Designing an antibody against the strand surface of YjbR

The site on the YjbR protein from Pseudonocardiaceae posed a problem of mixed chemistry. Its strands carried aromatic and aliphatic side chains close to charged and polar ones, with helices and loops around them. A binder had to cover the nonpolar surface while finding partners for any polar groups it buried. All structures and binding outcomes described here came from computation, not measurement.

The target sequence was: MPPSRIGPFPRSPQWNPGAKGARRCPRPTGAPAIVSVVHGRMSAMGVSANALQAMIDGLADVRSESVRDYTAFSVHGTRFGYHWPRTATVGLKQTLSEQAALVAERPEVFEVQFTAGGFGWVVVHLEGIDADEFEELLYEAWRLSAPGELAEAHPFTPAGPR

The starting antibody Fv was: VH: QVQLVQSGAEVKKPGSSVKVSCKASGGSISRLTISWVRQAPGQGLEWMGRIIPRLLSTNYAQKFQGRVTITADESTSTAYMELSSLRSEDTAVYYCASRKVFTTSSGELRPIWGQGTMVTVSS VL: DIQMTQSPSSLSASVGDRVTITCRASQGIDSYLAWYQQKPGKAPKLLIYDYDKLQTGVPSRFSGSGSGTDFTFTISSLQPEDIATYYCQQYSFMTSTFGGGTKVEIK

The two are predicted to dock like this:
Amino acid sequence: MPPSRIGPFPRSPQWNPGAKGARRCPRPTGAPAIVSVVHGRMSAMGVSANALQAMIDGLADVRSESVRDYTAFSVHGTRFGYHWPRTATVGLKQTLSEQAALVAERPEVFEVQFTAGGFGWVVVHLEGIDADEFEELLYEAWRLSAPGELAEAHPFTPAGPR
Amino acid sequence: QVQLVQSGAEVKKPGSSVKVSCKASGGSISRLTISWVRQAPGQGLEWMGRIIPRLLSTNYAQKFQGRVTITADESTSTAYMELSSLRSEDTAVYYCASRKVFTTSSGELRPIWGQGTMVTVSS
Amino acid sequence: DIQMTQSPSSLSASVGDRVTITCRASQGIDSYLAWYQQKPGKAPKLLIYDYDKLQTGVPSRFSGSGSGTDFTFTISSLQPEDIATYYCQQYSFMTSTFGGGTKVEIK
């Protein structure tokens, strides 16, 4: 069975509002959650280490390997992500065009990590990203790395409430 | 054009330490990964470790764990490698090498190498 | 640490010969493999990155192939200026390991 023909999901119309200019999650202004509401209110923004782990646990066949100051994620021997707890960042494999778009639109959340293997790697600042958006980017990194048959068997399914 | 300029040759006694510098000329190290690679006379290349200043991340080859310390000073655009408890077999040329962690163009990322620093350990 | 086993350690060939050098990683490294050329007294020069991508300005007689753990570097027609030592380098996990090197000579 030839894999790649059923290959990667583009950002599909079903989940992609197509409204980058119409409705975007507000970026953090550089002010911490303290500015919005300090006493007991949860921010809608941010991905905790526990939420990240839950999202990783929901992906098929992920191997996590911890090194001194980061954890690397792979699927079938192919790297798709890195987590640096000290800076609360995740590096994710993305397409070159998505890397450029993410960094251009929200440079306080997304930074170029590097280009390798024909992909554009993006560092994501976990405190400034909506969990639903991050989960989509995490899935895409996994999908870009997973064998075609595995990716087809596991389409994107957002996790339940966290 | 970014260049990596290393500190000069050193002669050291066994048991001492050496600290080699690597200055990024024409740019900042904040967007670089800086690696240290050594090569003893007539021998192959040996990766020692690296620092990613933007991510506050270091990693060392197991062989050098406990003897090597890699740091960076972003205000001077300089990375450092310190090797302690020197032995004669640490006699080598020490290179820093960088790879950009940022690019605005699709295509290759060419690593940049410093000129090398000879460290001679002899009694 | 990922070990890289490079072979042969040296070889001698005639101008025009096809030269093949191999590297094997102790675990999967995806596509994160480079090939370097080093001449005496000089820093290494990148020839191939991401296992099969030719660096800009490198002659097309150089090529790379392989996958996962087994990688091959080829000079399709050896030239006198190709006398050098060649190294593979893995760079997965944001760390690195060099192979032991292959000294190429012309007989």

Residues are numbered sequentially along each chain, not by an antibody convention. In the starting design, heavy-chain CDR-H2 formed a salt bridge with target E111, hydrogen-bonded to D69 and lay against W84, R86 and T87. Heavy-chain L109 in CDR-H3 met target T115, while the light-chain loops reached target Y70, R79, Y82, F114, A116 and G117. This design served as the first lead.

Heavy-chain L55I, in CDR-H2, was predicted to be very harmful. The leucine had rested against target W84, whereas the isoleucine design could not be placed reliably on the target. The two residues are equally large and similarly hydrophobic, but isoleucine branches closer to the backbone, so the fit beside the tryptophan probably depended on shape.

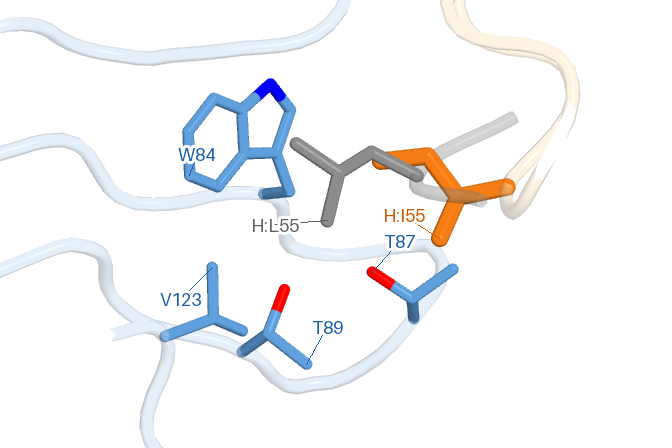
Heavy-chain L55I laid onto the earlier pose near target W84, T87 and T89, with the old side chain gray, the new one orange and target residues blue. In every panel, a dashed line is a polar contact in that particular model; only those that persist from model to model count as bonds in the text.

Heavy-chain V101S, in CDR-H3, was predicted to be helpful and became the current lead. Valine had only grazed target V112, Q113 and F114, and serine still grazed the first two. The pose shifted, bringing heavy-chain L55 against target T89, the backbone of heavy-chain T58 into a hydrogen bond with target R68, and heavy-chain T103 against target A100. Since the gains lay elsewhere, the small polar side chain may have let the antibody settle more closely.

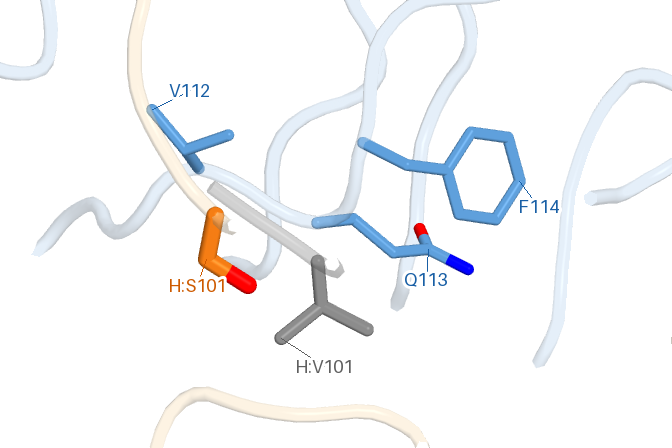
Heavy-chain V101S beside target V112, Q113 and F114.

In CDR-L3, light-chain M94F was predicted to be harmful. Methionine had contacted target Y70, Y82 and F114; phenylalanine kept the latter two and exchanged Y70 for W84 and Q113. The antibody moved and made some new contacts, but heavy-chain L55, L56 and T58 lost their links to target T89, R86 and R68, respectively. A rigid ring may have fitted this aromatic patch only at the expense of CDR-H2, so methionine was kept.

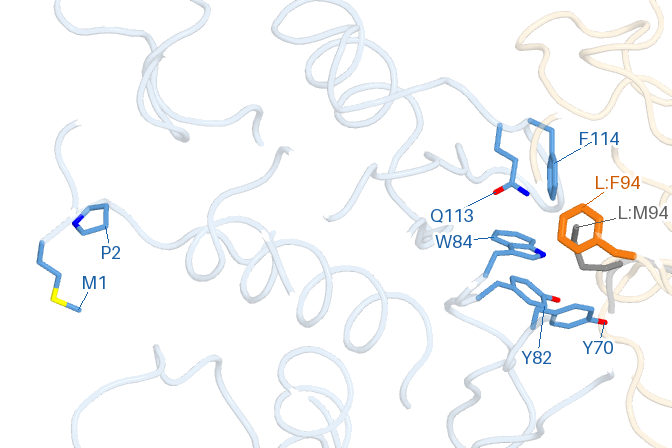
Light-chain M94F among target Y70, Y82, W84, Q113 and F114.

The neighboring replacement, light-chain F93S, was predicted to be strongly harmful. Phenylalanine had lain against target R79, and with serine no dependable binding arrangement emerged. An aromatic ring offers arginine a broad face to lean on, which serine presumably could not supply.

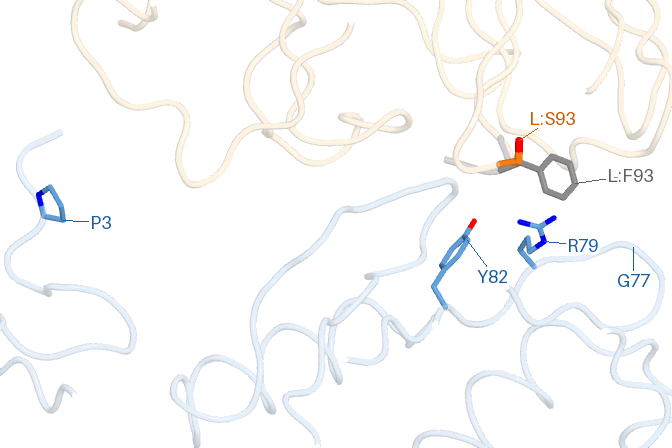
Light-chain F93S near target G77, R79 and Y82.

Heavy-chain T104R, in CDR-H3, was predicted to be harmless but brought no clear benefit, leaving the current lead in place. Threonine had brushed target L96 and T115, while arginine reached P107 without forming a salt bridge. In the shifted pose, heavy-chain F102 met target E111 and V123, and light-chain Y32 hydrogen-bonded to target W121. The links from heavy-chain T58 to target R68 and from heavy-chain T103 to target A100 disappeared, so gains and losses may have cancelled.

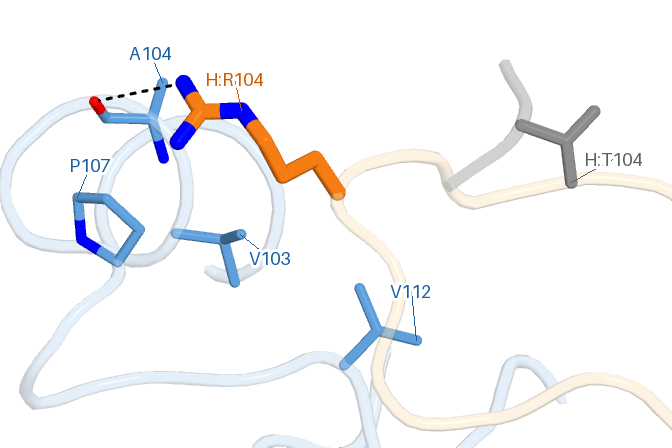
Heavy-chain T104R near target V103, P107 and V112, with the old binder laid onto the new pose.

Together, heavy-chain R99M + light-chain F93L were predicted to be very harmful. The CDR-H3 arginine had touched target M1 and the phenylalanine target R79, but the new design had no credible placement. Loss of the ring would agree with the F93S result, although the removal of the arginine's charge could equally have contributed.

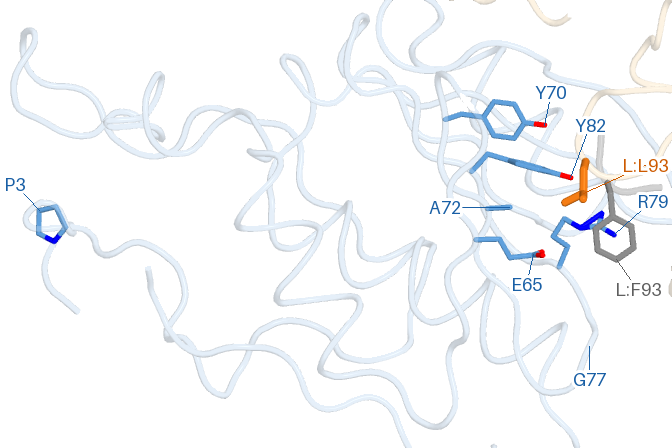
Light-chain F93L near target Y70, R79 and Y82.

Heavy-chain L55F was predicted to be severely harmful. Leucine in the current lead contacted target W84 and T89, and with phenylalanine the position of the antibody became uncertain. Taken with L55I, this suggested a space that suited leucine's outline and accepted neither earlier branching nor a bulkier ring.

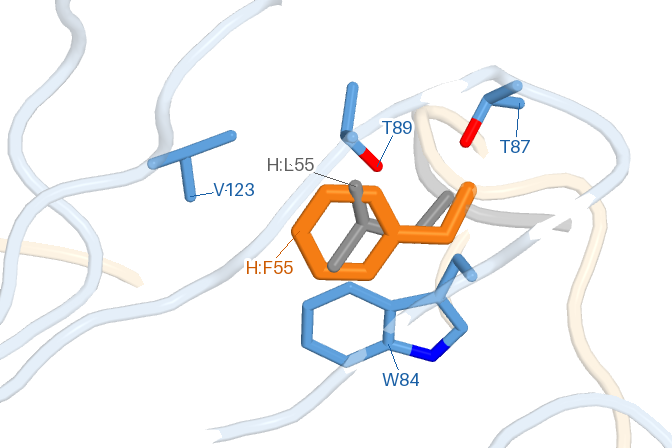
Heavy-chain L55F beside target W84, T87 and T89.

A large harmful effect was predicted for heavy-chain R54A, also in CDR-H2. Arginine had formed a salt bridge with target E111, and the alanine design yielded no trustworthy complex. Alanine has neither the reach nor the charge to pair with glutamate, so the replacement probably removed an anchor.

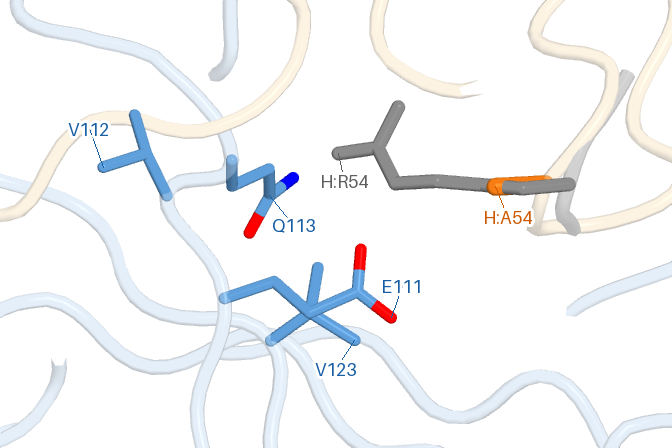
Heavy-chain R54A laid onto the earlier pose near target E111, V112 and Q113.

Heavy-chain S101G + light-chain D50P were predicted to be highly harmful. The serine had lightly contacted target V112 and Q113, while the CDR-L2 aspartate had lain against target A116 and G117 and hydrogen-bonded to the G117 backbone. No reliable pose remained. Proline cannot make that bond and glycine tends to loosen a loop, but this design could not separate the two effects.

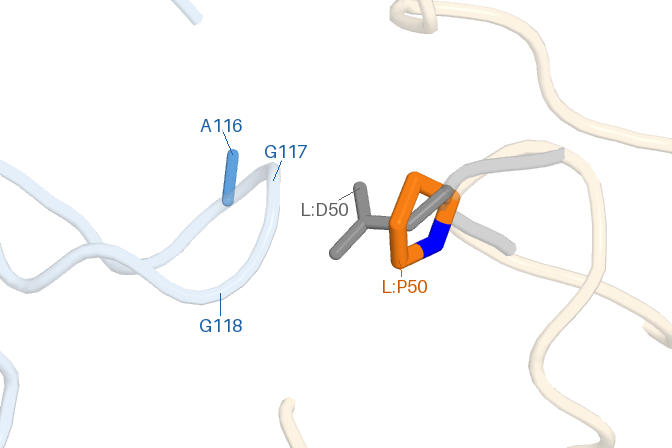
Light-chain D50P laid onto the earlier pose near target A116, G117 and G118.

Light-chain I29D, in CDR-L1, was predicted to be helpful and was carried forward in the new lead. Isoleucine had made no consistent target contact, whereas aspartate met target G77. As the pose shifted, light-chain D30 came against target R79, and light-chain Y32 and Y91 against target F114. Light-chain F93 left R79, and light-chain D50 and heavy-chain T103 lost packing against target G117 and A100, respectively. Added negative charge may have suited the neighborhood of R79, though D29 itself formed no salt bridge and may instead have reshaped its loop.

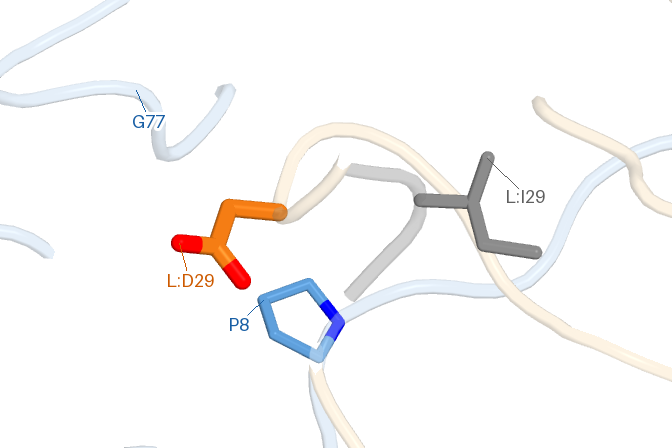
Light-chain I29D near target P8 and G77, with the old binder laid onto the new pose.

Heavy-chain T33L+S105V was predicted to be very helpful, and both replacements entered the current lead. Position 33, in CDR-H1, had no persistent target contact before or after. In CDR-H3, S105 had skimmed target L96, whereas V105 lay against target Q99 and made a backbone hydrogen bond to T115. In the altered pose, heavy-chain S101 hydrogen-bonded to the backbone of target Q113, heavy-chain F102 paired backbone to backbone with target V112, and heavy-chain N59 met target Y70. Valine favors extended conformations and may have helped align CDR-H3 with the target strand, but leucine could have supported the loops from within, so neither could be credited alone.

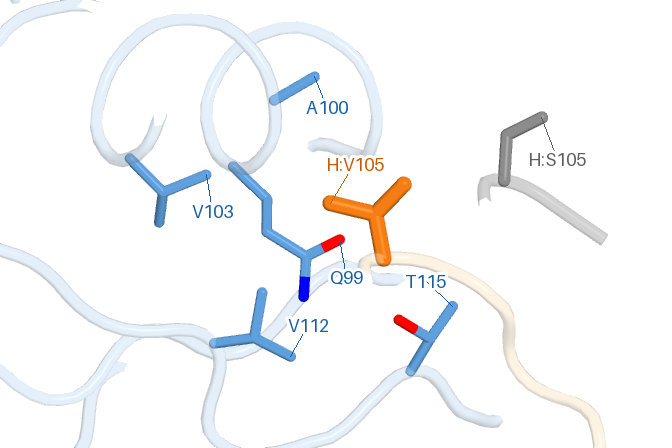
Heavy-chain S105V near target Q99, V103, V112 and T115, with the old binder laid onto the new pose.

On its own, heavy-chain S101G was predicted to be strongly harmful. Serine's hydrogen bond to the target Q113 backbone gave way to a marginal contact. Although heavy-chain L55 regained target T89, heavy-chain F102 lost both its pairing with target V112 and its contact with V123, and heavy-chain N59 left target Y70. The hydroxyl, or a backbone less flexible than glycine's, apparently helped hold CDR-H3 against the strand.

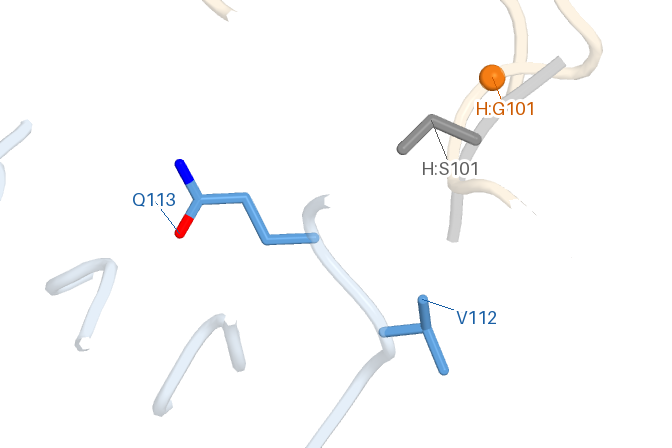
Heavy-chain S101G beside target V112 and Q113.

Heavy-chain S101Y was also predicted to be very harmful. Tyrosine hydrogen-bonded to target Q113 and lay against Q113 and F114, but the antibody was displaced. Heavy-chain T58 gained a hydrogen bond to target D69, while heavy-chain F102 lost its pairing with target V112, heavy-chain R54 its packing with target E111, and heavy-chain N59 its contact with target Y70. Across valine, glycine, tyrosine and serine, this position seemed to favor a hydroxyl held close to the backbone.

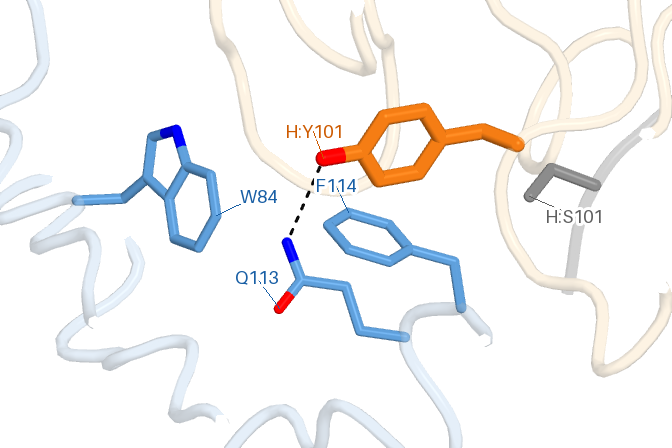
Heavy-chain S101Y near target W84, Q113 and F114, with the old binder laid onto the new pose.

For light-chain S92Y, in CDR-L3, the predicted effect was large and harmful. Serine had lightly touched target Y82 and F114, and tyrosine merely brushed R79. Heavy-chain N59 and Y60 lost target Y70 and R68, respectively, and heavy-chain S101 lost its bond to the target Q113 backbone. The ring's own contacts did not explain these distant losses, although its bulk may have disturbed neighboring loops.

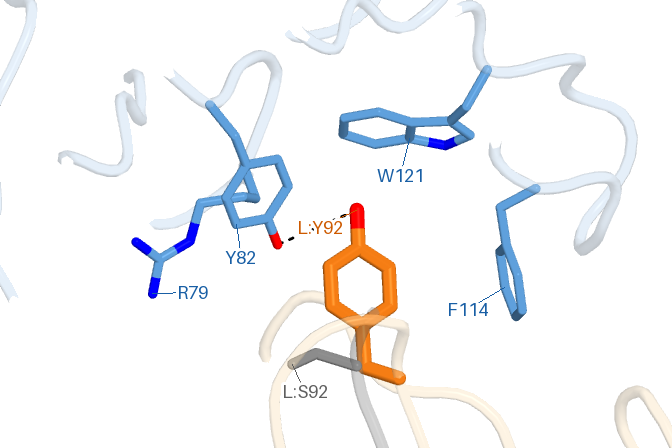
Light-chain S92Y near target R79, Y82, F114 and W121.

Light-chain D50Y was predicted to be severely harmful. Aspartate had contacted target A116 and hydrogen-bonded to the G117 backbone, and with tyrosine no convincing complex was found. This glycine-rich target loop probably required a short hydrogen-bond acceptor, a reading also consistent with the design containing D50P.

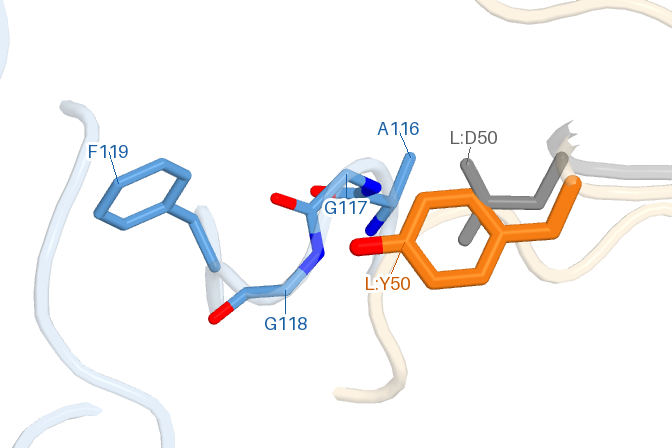
Light-chain D50Y laid onto the earlier pose near target A116, G117, G118 and F119.

The best design overall combined heavy-chain T33L+V101S+S105V with light-chain I29D. It was predicted to be far better than the starting design, and its interface was modelled with confidence.

Its sequences were: VH: QVQLVQSGAEVKKPGSSVKVSCKASGGSISRLLISWVRQAPGQGLEWMGRIIPRLLSTNYAQKFQGRVTITADESTSTAYMELSSLRSEDTAVYYCASRKSFTTVSGELRPIWGQGTMVTVSS VL: DIQMTQSPSSLSASVGDRVTITCRASQGDDSYLAWYQQKPGKAPKLLIYDYDKLQTGVPSRFSGSGSGTDFTFTISSLQPEDIATYYCQQYSFMTSTFGGGTKVEIK

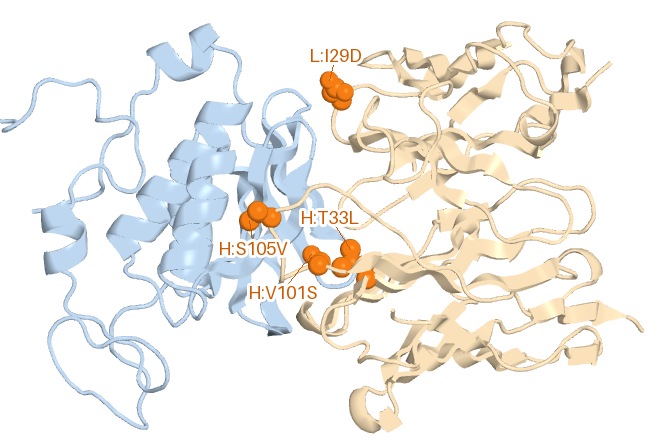
The final complex, with the target pale blue, the binder pale orange and side chains differing from the start as orange spheres.

The predictions favored a binder that followed the target strand from V112 to T115, using a small hydroxyl-bearing residue at heavy-chain 101 and the backbones of heavy-chain F102 and V105, the latter tested only alongside L33. Complementary charges flanked this contact: heavy-chain R54 and R31 paired with target E111, and light-chain D30 with target R79, with aspartate also favored at light-chain 29. Heavy-chain residues 57 to 60 engaged target R68, D69 and Y70, and light-chain D50 supplied a short acceptor for the target G117 backbone.

The target's aromatic patch of Y70, Y82, W84 and F114 was best served by leucine at heavy-chain 55, phenylalanine at light-chain 93 and flexible methionine at light-chain 94. The predictions disfavored removing the heavy-chain R54 charge or the light-chain F93 ring, and placing isoleucine at heavy-chain 55 or glycine at heavy-chain 101. They also disfavored new aromatic rings at heavy-chain 55 and 101 and light-chain 50, 92 and 94, even where a ring added local contacts.